The target was large ribosomal subunit protein bL21 from Ferrimicrobium, possibly a single domain of it.

Target sequence: MYAVVDVGSKQAKVFEGRTVLVERIHALAGDEVSLRPVLFVDDDRVLARSDELARVTVRGEIVDEVKGTKVIGFRYKSKANERKHFGHRQKYTRVKITSIVAE

Starting minibinder sequence: QEEAVIEELRAVLRKLLKILKRNKDAPELVQEILIDILTKFAKKSKAYSSKAKKGKKKIKGSRGDIEKAIEEILKEFQ

In silico complex, binder last:
């Protein structure tokens, strides 16, 4: 049993009891959050339609904040892409999936 | 009924195309889900089992290959 959820602009496959990285959520460690399901899969059912997914709840708990890999760029080796990589570091929130329920 | 199972599969495959579009740099997410979905639906329908073999053989891990595999399966159920 798993769900596919929105984690910002992208999606991730999640399981109960596992963690997922999402785009930054402004919340405190221990706070409960819900993640939006786009697909639900178990042994008997695969739910993909909006009316079916409205009955799917994915809940998680905020664990901590995680910073993406720091891009340390020298602008000397590649003219085309050096500015794209310089000084960027995406922040993420680590969420522990506490329940995936399909009613 | 066979038609209900096929319609359910078509809805799932269309969703996978949307997910693939939003996750262009990580097509393996859709690949893993697609294989799992085809396996589950092959158990539900004898008529689908042969088509699931064809779909699995075409899955090679690139975004284009995965998209083509999904579209070929959808075409077979029209």
């Amino acid at each position: 049993m798993y769900a596919v959820v929105d984690v910002g602009s992208k999606q991730a496959k999640v399981f109960e009891g596992r963690t997922v990285l999402v785009e930054r959520i402004h919340a405190l460690a221990g706070d409960e959050v819900s993640l939006r399901p786009v697909l639900f899969v178990d042994d008997d059912r695969v739910l993909a339609r909006s009316d079916e997914l409205a009955r799917v709840t994915v809940r998680g708990e905020i664990v901590d904040e995680v910073k993406g890999t720091k891009v340390i760029g020298f602008r000397y080796k590649s003219k085309a892409n050096e500015r794209k990589h310089f000084g960027h570091r995406q922040k993420y929130t680590r969420v522990k999936i506490t329940s995936i329920v399909a009613e | 009924q066979e038609e209900a199972v096929i319609e359910e599969l078509r809805a799932v495959l269309r969703k996978l195309l949307k997910i693939l579009k939003r996750n262009k740099d990580a097509p393996e997410l859709v690949q893993e889900i697609l294989i799992d979905i085809l396996t589950k639906f092959a158990k539900k329908s004898k008529a689908y089992s042969s088509k699931a073999k064809k779909g699995k053989k075409k899955i090679k891990g690139s975004r284009g290959d995965i998209e083509k595999a999904i579209e070929e399966i959808l075409k077979e159920f029209q």

All structures and outcomes below were computed predictions, untested by experiment.

## Mutant 1: I33→F

I33, in the binder's second helix, lay in faint contact with target Y2, V4, K13 and L39. The binder bearing I33→F was predicted to underperform the starting design, which remained the working design. The phenylalanine packed against target Y2, V4 and K13, so lack of contact was not the problem. A rigid aromatic ring may have been too bulky here.

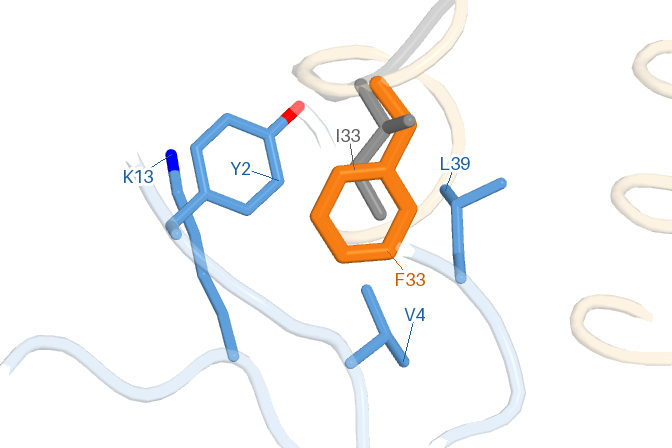
I33→F beside target Y2, V4, K13 and L39, with the old side chain gray, the new one orange and target residues blue. Only one of the repeated predictions is pictured each time, with dashes for its possible hydrogen bonds; the text goes by what most predictions agree on, which may be fewer bonds.

## Mutant 2: L29→I

L29, earlier in the same helix, grazed target Q11 and K13. The model suggested that L29→I did not affect recognition, and it was not kept. Isoleucine rested on target A12 and K13, while binder I33 gained contact with target Y2. These similarly sized hydrophobic side chains appeared interchangeable.

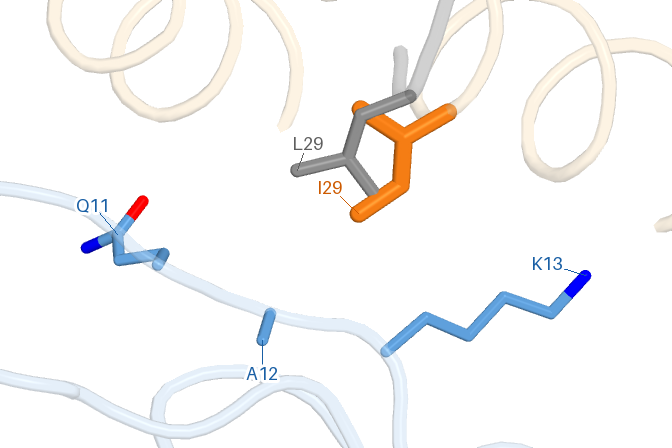
L29→I near target Q11, A12 and K13.

## Mutant 3: D25→G, P27→A and K44→R

Binder D25, in the loop between the first two helices, formed a salt bridge with target K10. In the second helix, P27 had no lasting target contact and K44 brushed target D44. With all three mutations in place, the binder was predicted to bind more tightly, and it became the working design.

Neither G25 nor A27 held the target, and R44 lay lightly against target D43, D44 and R45. Binder E8 gained a hydrogen bond to the target V46 backbone, and I33 settled on target V4. Binder I19 left target V38, and R22 lost its backbone hydrogen bonds to target G8 and S9. No single mutation could be credited, but the D25 salt bridge was evidently dispensable in this combination.

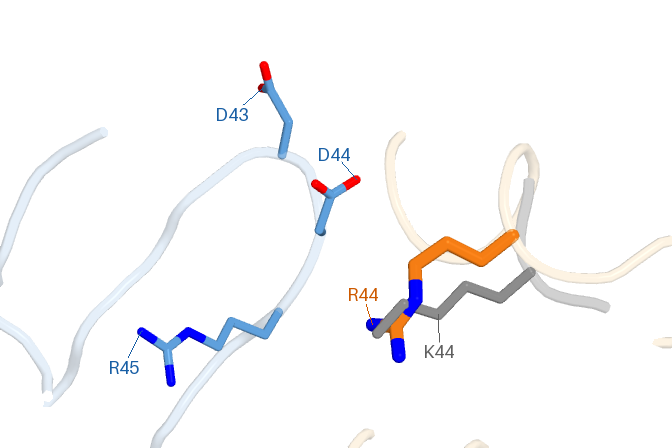
K44→R near target D43, D44 and R45.

## Mutant 4: E8→T, N23→H and I37→V

Binder E8, in the first helix, hydrogen-bonded to the target V46 backbone. N23, in the loop, lay against target K10, and I37, in the second helix, against target V41 and V46. The binder bearing these mutations was predicted to underperform the working design and was set aside.

H23 touched target S9 and K10 and hydrogen-bonded to the S9 backbone. However, T8 touched target V46 without the hydrogen bond, and V37 only skimmed target V41. The shorter side chains may have loosened the hold on that strand.

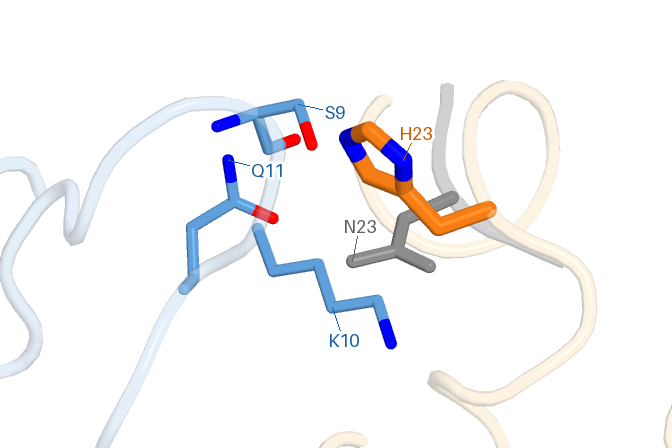
N23→H near target S9, K10 and Q11.

## Mutant 5: N23→Y

Here the binder's N23, resting on target K10, was changed alone. The model suggested that N23→Y greatly hindered recognition, and it was rejected. Tyrosine spread over target S9, K10 and Q11, but binder I33 and D36 lost their packing on target V4 and Y2. Accommodating the ring may have displaced the second helix.

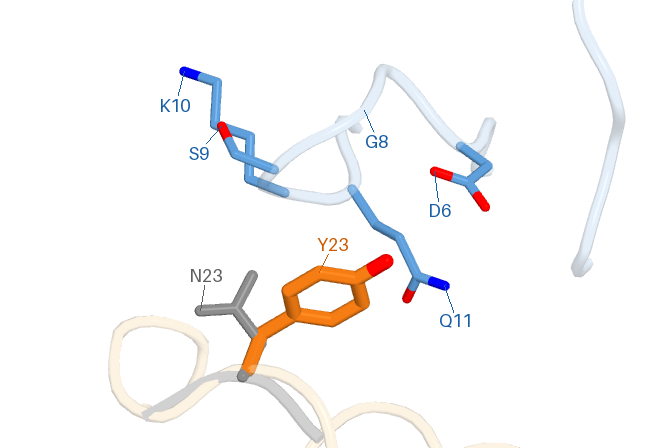
N23→Y near target S9, K10 and Q11.

## Mutant 6: N23→E, K40→P and F41→D

Binder N23 touched target K10. In the second helix, K40 lay along target V41, D42 and D43, and F41 covered target V46. With these mutations in place, predicted binding was much looser, and the working design stood.

E23 kept the contact with target K10 and hydrogen-bonded to the Q11 backbone, but P40 and D41 made no sustained target contact. Proline disrupts helices and aspartate is a poor partner for valine, so either could have contributed.

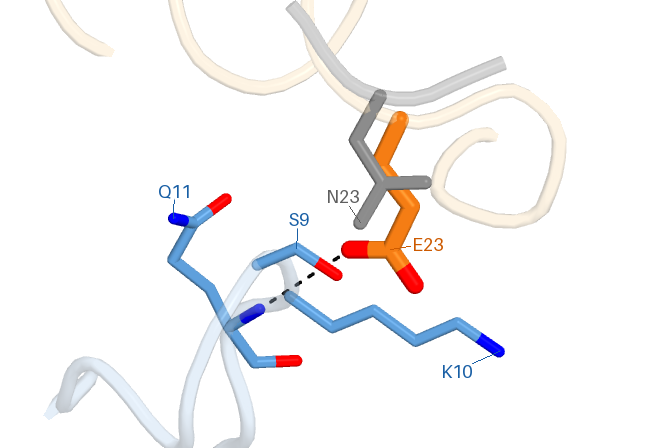
N23→E near target S9, K10 and Q11.

## Mutant 7: V12→A

V12, in the binder's first helix, packed against target L39 and V46. The binder bearing V12→A was predicted to outperform the working design and replaced it.

Alanine only grazed target L39, V46 and A48. Meanwhile binder K15 reached target L39, and R44 packed on target D44 and hydrogen-bonded to its backbone. The smaller side chain may have let its neighbors seat better, and alanine also favors helices more than valine does.

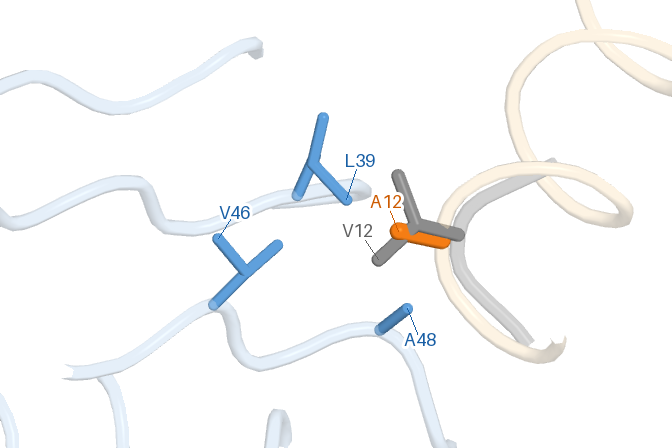
V12→A near target L39, V46 and A48.

## Mutant 8: L29→K

Binder L29 now packed against target Q11. The model suggested that L29→K severely hindered recognition, so leucine stayed. Lysine hardly reached Q11. Since isoleucine had been tolerated, the likely cause was lost hydrophobic character, perhaps compounded by placing a positive charge near target K13.

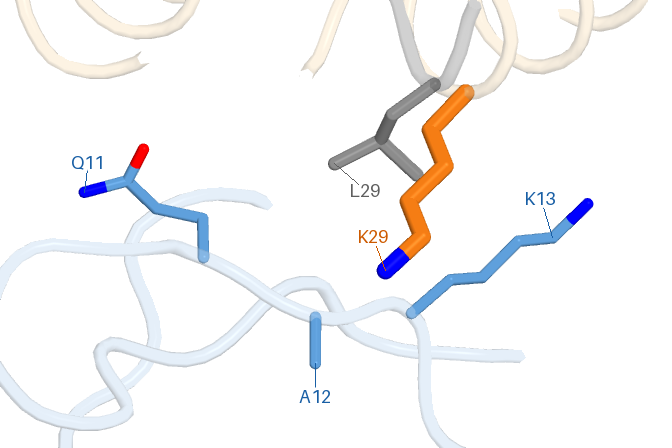
L29→K near target Q11, A12 and K13.

## Mutant 9: K40→V

Binder K40 ran along target V41, D42 and D43 and formed a salt bridge with D43. With K40→V in place, the binder was expected to bind more loosely, and the mutation was dropped.

Valine touched target D43 through V46 but could not pair with an acid. Binder E8 and R44 lost their hydrogen bonds to the target backbone, and I37 left target V41. A new salt bridge between binder D36 and target K13 did not compensate. Lysine's length and charge probably suited this acidic turn.

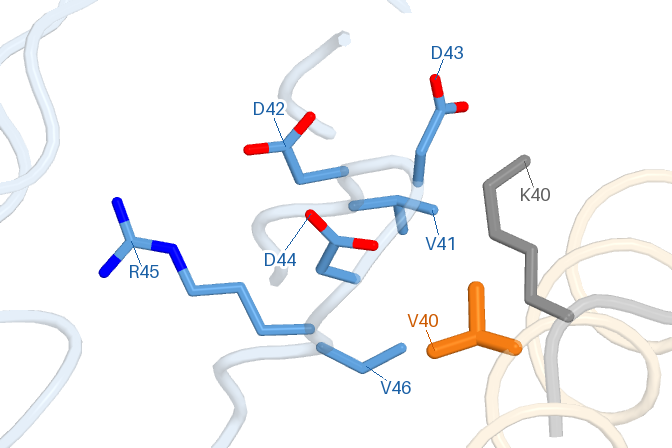
K40→V beside target V41 through V46.

## Mutant 10: I37→A

Binder I37 sat against target V41 and V46. The binder bearing I37→A was predicted to underperform the working design and was discarded. Alanine scarcely reached V46, binder F41 lost its contact with that valine, and the salt bridge from binder K40 to target D43 disappeared. A methyl group was probably too small to support this hydrophobic cluster.

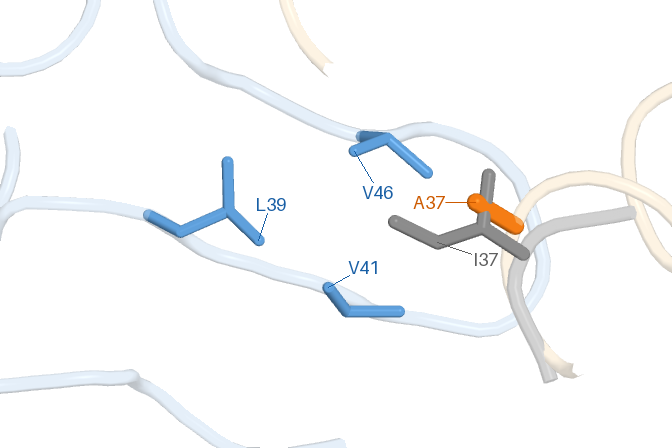
I37→A near target L39, V41 and V46.

## Mutant 11: L29→I, E32→S and K40→V

In the binder's second helix, L29 touched target Q11, while E32 and K40 formed salt bridges with target K13 and D43, respectively. The model suggested that the three mutations together hindered recognition, and none was kept.

I29 packed on target Q11 and A12, S32 hydrogen-bonded to target K13, and V40 again lay along target D43 through V46. K40→V had been unfavorable alone and could account for the decline, leaving the effect of E32→S unresolved.

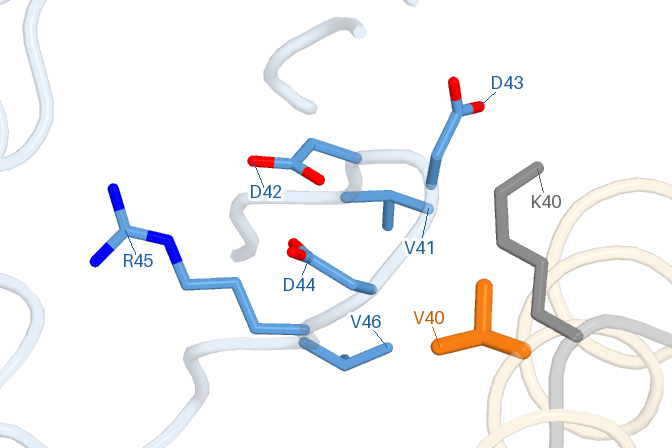
K40→V beside target V41 through V46.

## Mutant 12: I37→T

Binder I37, the partner of target V41 and V46, was next changed to threonine. With I37→T in place, the binder was predicted to bind about as before, and isoleucine was retained. Threonine packed on both valines, although binder K40 lost its salt bridge to target D43. Branched like isoleucine, threonine apparently supplied enough bulk despite its hydroxyl group.

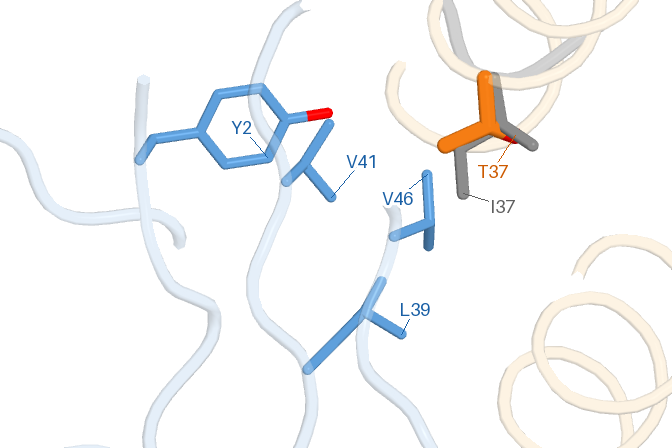
I37→T near target Y2, L39, V41 and V46.

## Mutant 13: N23→Q, E32→F and I37→V

Binder N23 touched target K10, E32 paired with target K13, and I37 contacted target V41 and V46. The binder bearing these mutations was predicted to underperform the working design and was not pursued.

Q23 stayed on target K10 and hydrogen-bonded to the Q11 backbone. F32 exchanged the salt bridge for packing on target Y2 and K13, and V37 held only target V46. The lost charge pair or the thinner packing may have mattered, but the effects could not be separated.

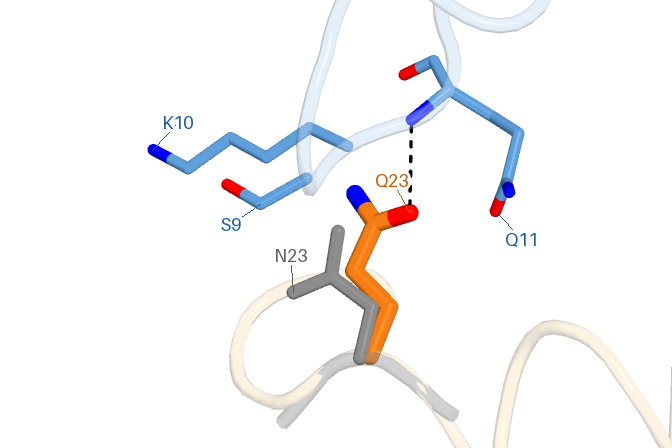
N23→Q near target S9, K10 and Q11.

## Mutant 14: L29→I

Binder L29, packed on target Q11, was again changed to isoleucine, now in the updated working design. The model suggested that recognition was essentially unaffected, and leucine remained. I29 shifted onto target A12, and binder N23 gained a hydrogen bond to the target S9 backbone. Hydrophobic character seemed more important here than exact shape.

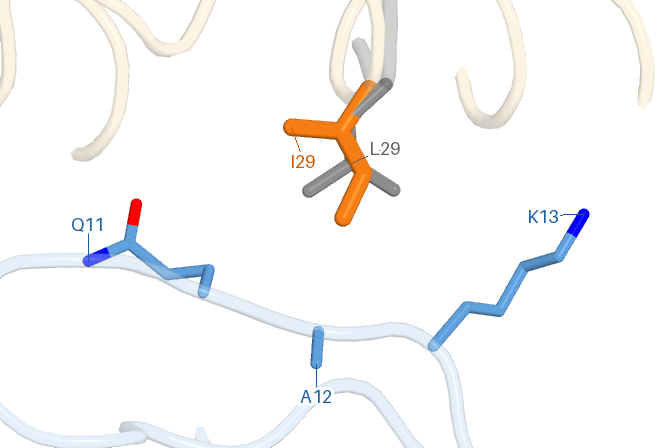
L29→I near target Q11, A12 and K13.

## Mutant 15: I33→V

Binder I33 rested on target V4. With I33→V in place, predicted binding was about the same, and the working design was unchanged. Valine made only glancing contact with target Y2, V4, K13 and L39. Taken with the phenylalanine result, this suggested a site that tolerated a little empty space better than extra bulk.

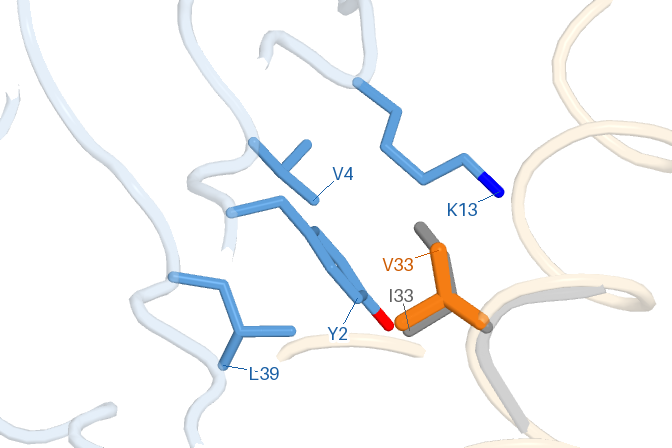
I33→V near target Y2, V4, K13 and L39.

## Mutant 16: R44→E

Binder R44 packed on target D44 and hydrogen-bonded to its backbone. The binder bearing R44→E was predicted to underperform the working design and was rejected. Glutamate made no stable target contact, and binder K15, I37 and F41 lost packing on target L39, V41 and V46, respectively. Repulsion from the target's run of aspartates, D42 to D44, was a plausible cause.

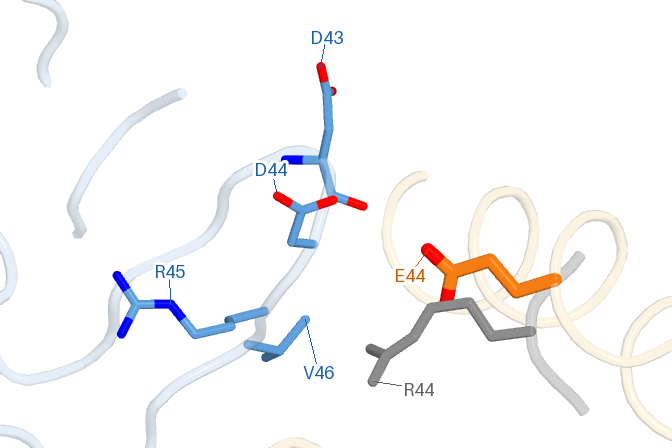
R44→E near target D43, D44, R45 and V46.

## Mutant 17: K15→T, I19→A and K40→L

In the binder's first helix, K15 spanned target V38, L39 and A48, and I19 touched target Q11. Binder K40 lay along target V41 to D43, pairing with D43. The model suggested that these mutations strongly hindered recognition, and they were not carried forward.

T15 reached only target V38, A19 scarcely met target Q11, and L40 touched target D43 with no salt bridge. Binder E8 and F41 also lost their hydrogen bond and packing, respectively, at target V46. Shortening side chains on both helices probably removed too much support.

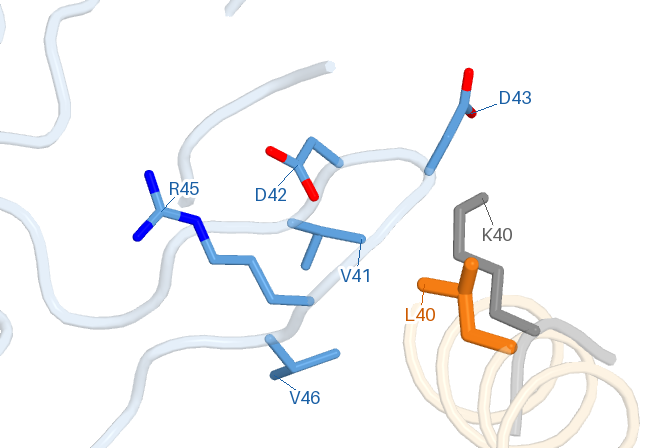
K40→L near target V41, D42, D43, R45 and V46.

## Mutant 18: I19→N, R22→Y and I33→F

Binder I19 touched target Q11 and I33 touched target V4, while R22, in the first helix, had no persistent target contact. With these mutations in place, the binder was predicted to bind far more loosely and was set aside. The model could not place it reliably on the target, so contacts offered no explanation. I33→F had been unfavorable in the starting design and may have contributed.

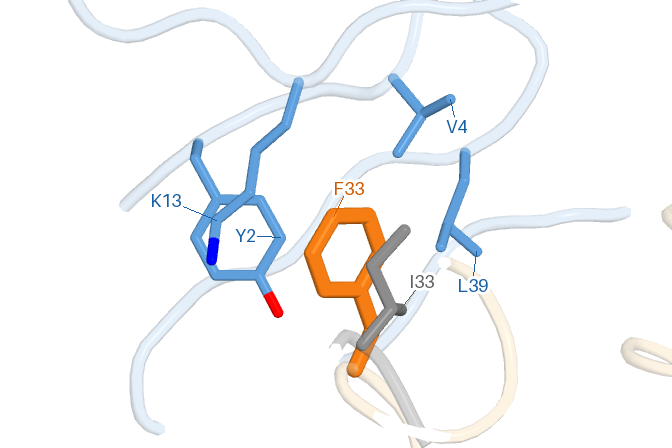
I33→F near target Y2, V4, K13 and L39.

## Mutant 19: E8→W

Binder E8 lay against target R45 and V46 and hydrogen-bonded to the V46 backbone. The binder bearing E8→W was predicted to underperform the working design, so glutamate stayed. Tryptophan packed on V46 without that bond, and binder K15, I37 and K40 lost packing on target L39, V41 and D43, respectively. Glutamate's hydrogen bond may have helped position the helix in a way the ring could not.

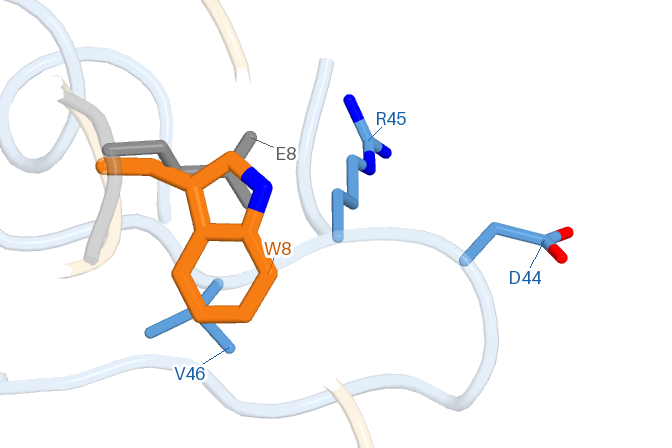
E8→W near target D44, R45 and V46.

## The final design

Mutant 7 was the best design overall, carrying V12→A, D25→G, P27→A and K44→R. It was predicted to bind far better than the starting design, with a confidently modelled interface.

Final sequence: QEEAVIEELRAALRKLLKILKRNKGAAELVQEILIDILTKFAKRSKAYSSKAKKGKKKIKGSRGDIEKAIEEILKEFQ

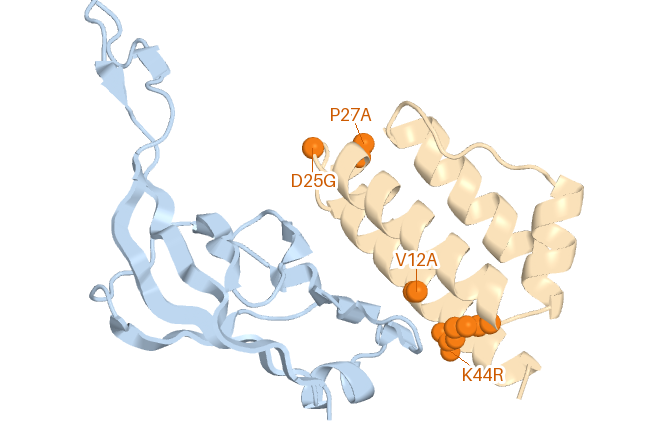
The final complex, with the target pale blue, the binder pale orange and side chains that differ from the start as orange spheres.

The predictions favored a binder that covered target V41 and V46 with I37 and F41, although threonine also served at binder position 37. Beside this cluster, they favored long, positive side chains at binder positions 40 and 44, facing the target's acidic turn. On the first helix, they favored glutamate at position 8 to bond with the target V46 backbone and a small alanine at position 12, with K15 lying across target V38, L39 and A48.

Near the target's N-terminal strands, the predictions favored leucine or isoleucine at binder position 29, isoleucine or valine at 33, and a compact asparagine at 23. Binder I19, E32 and D36 met target Q11, K13 and Y2, respectively, but were never changed alone. The predictions argued against the aromatic rings tried at binder positions 8, 23 and 33, and against lysine at 29, alanine at 37, valine at 40 and glutamate at 44.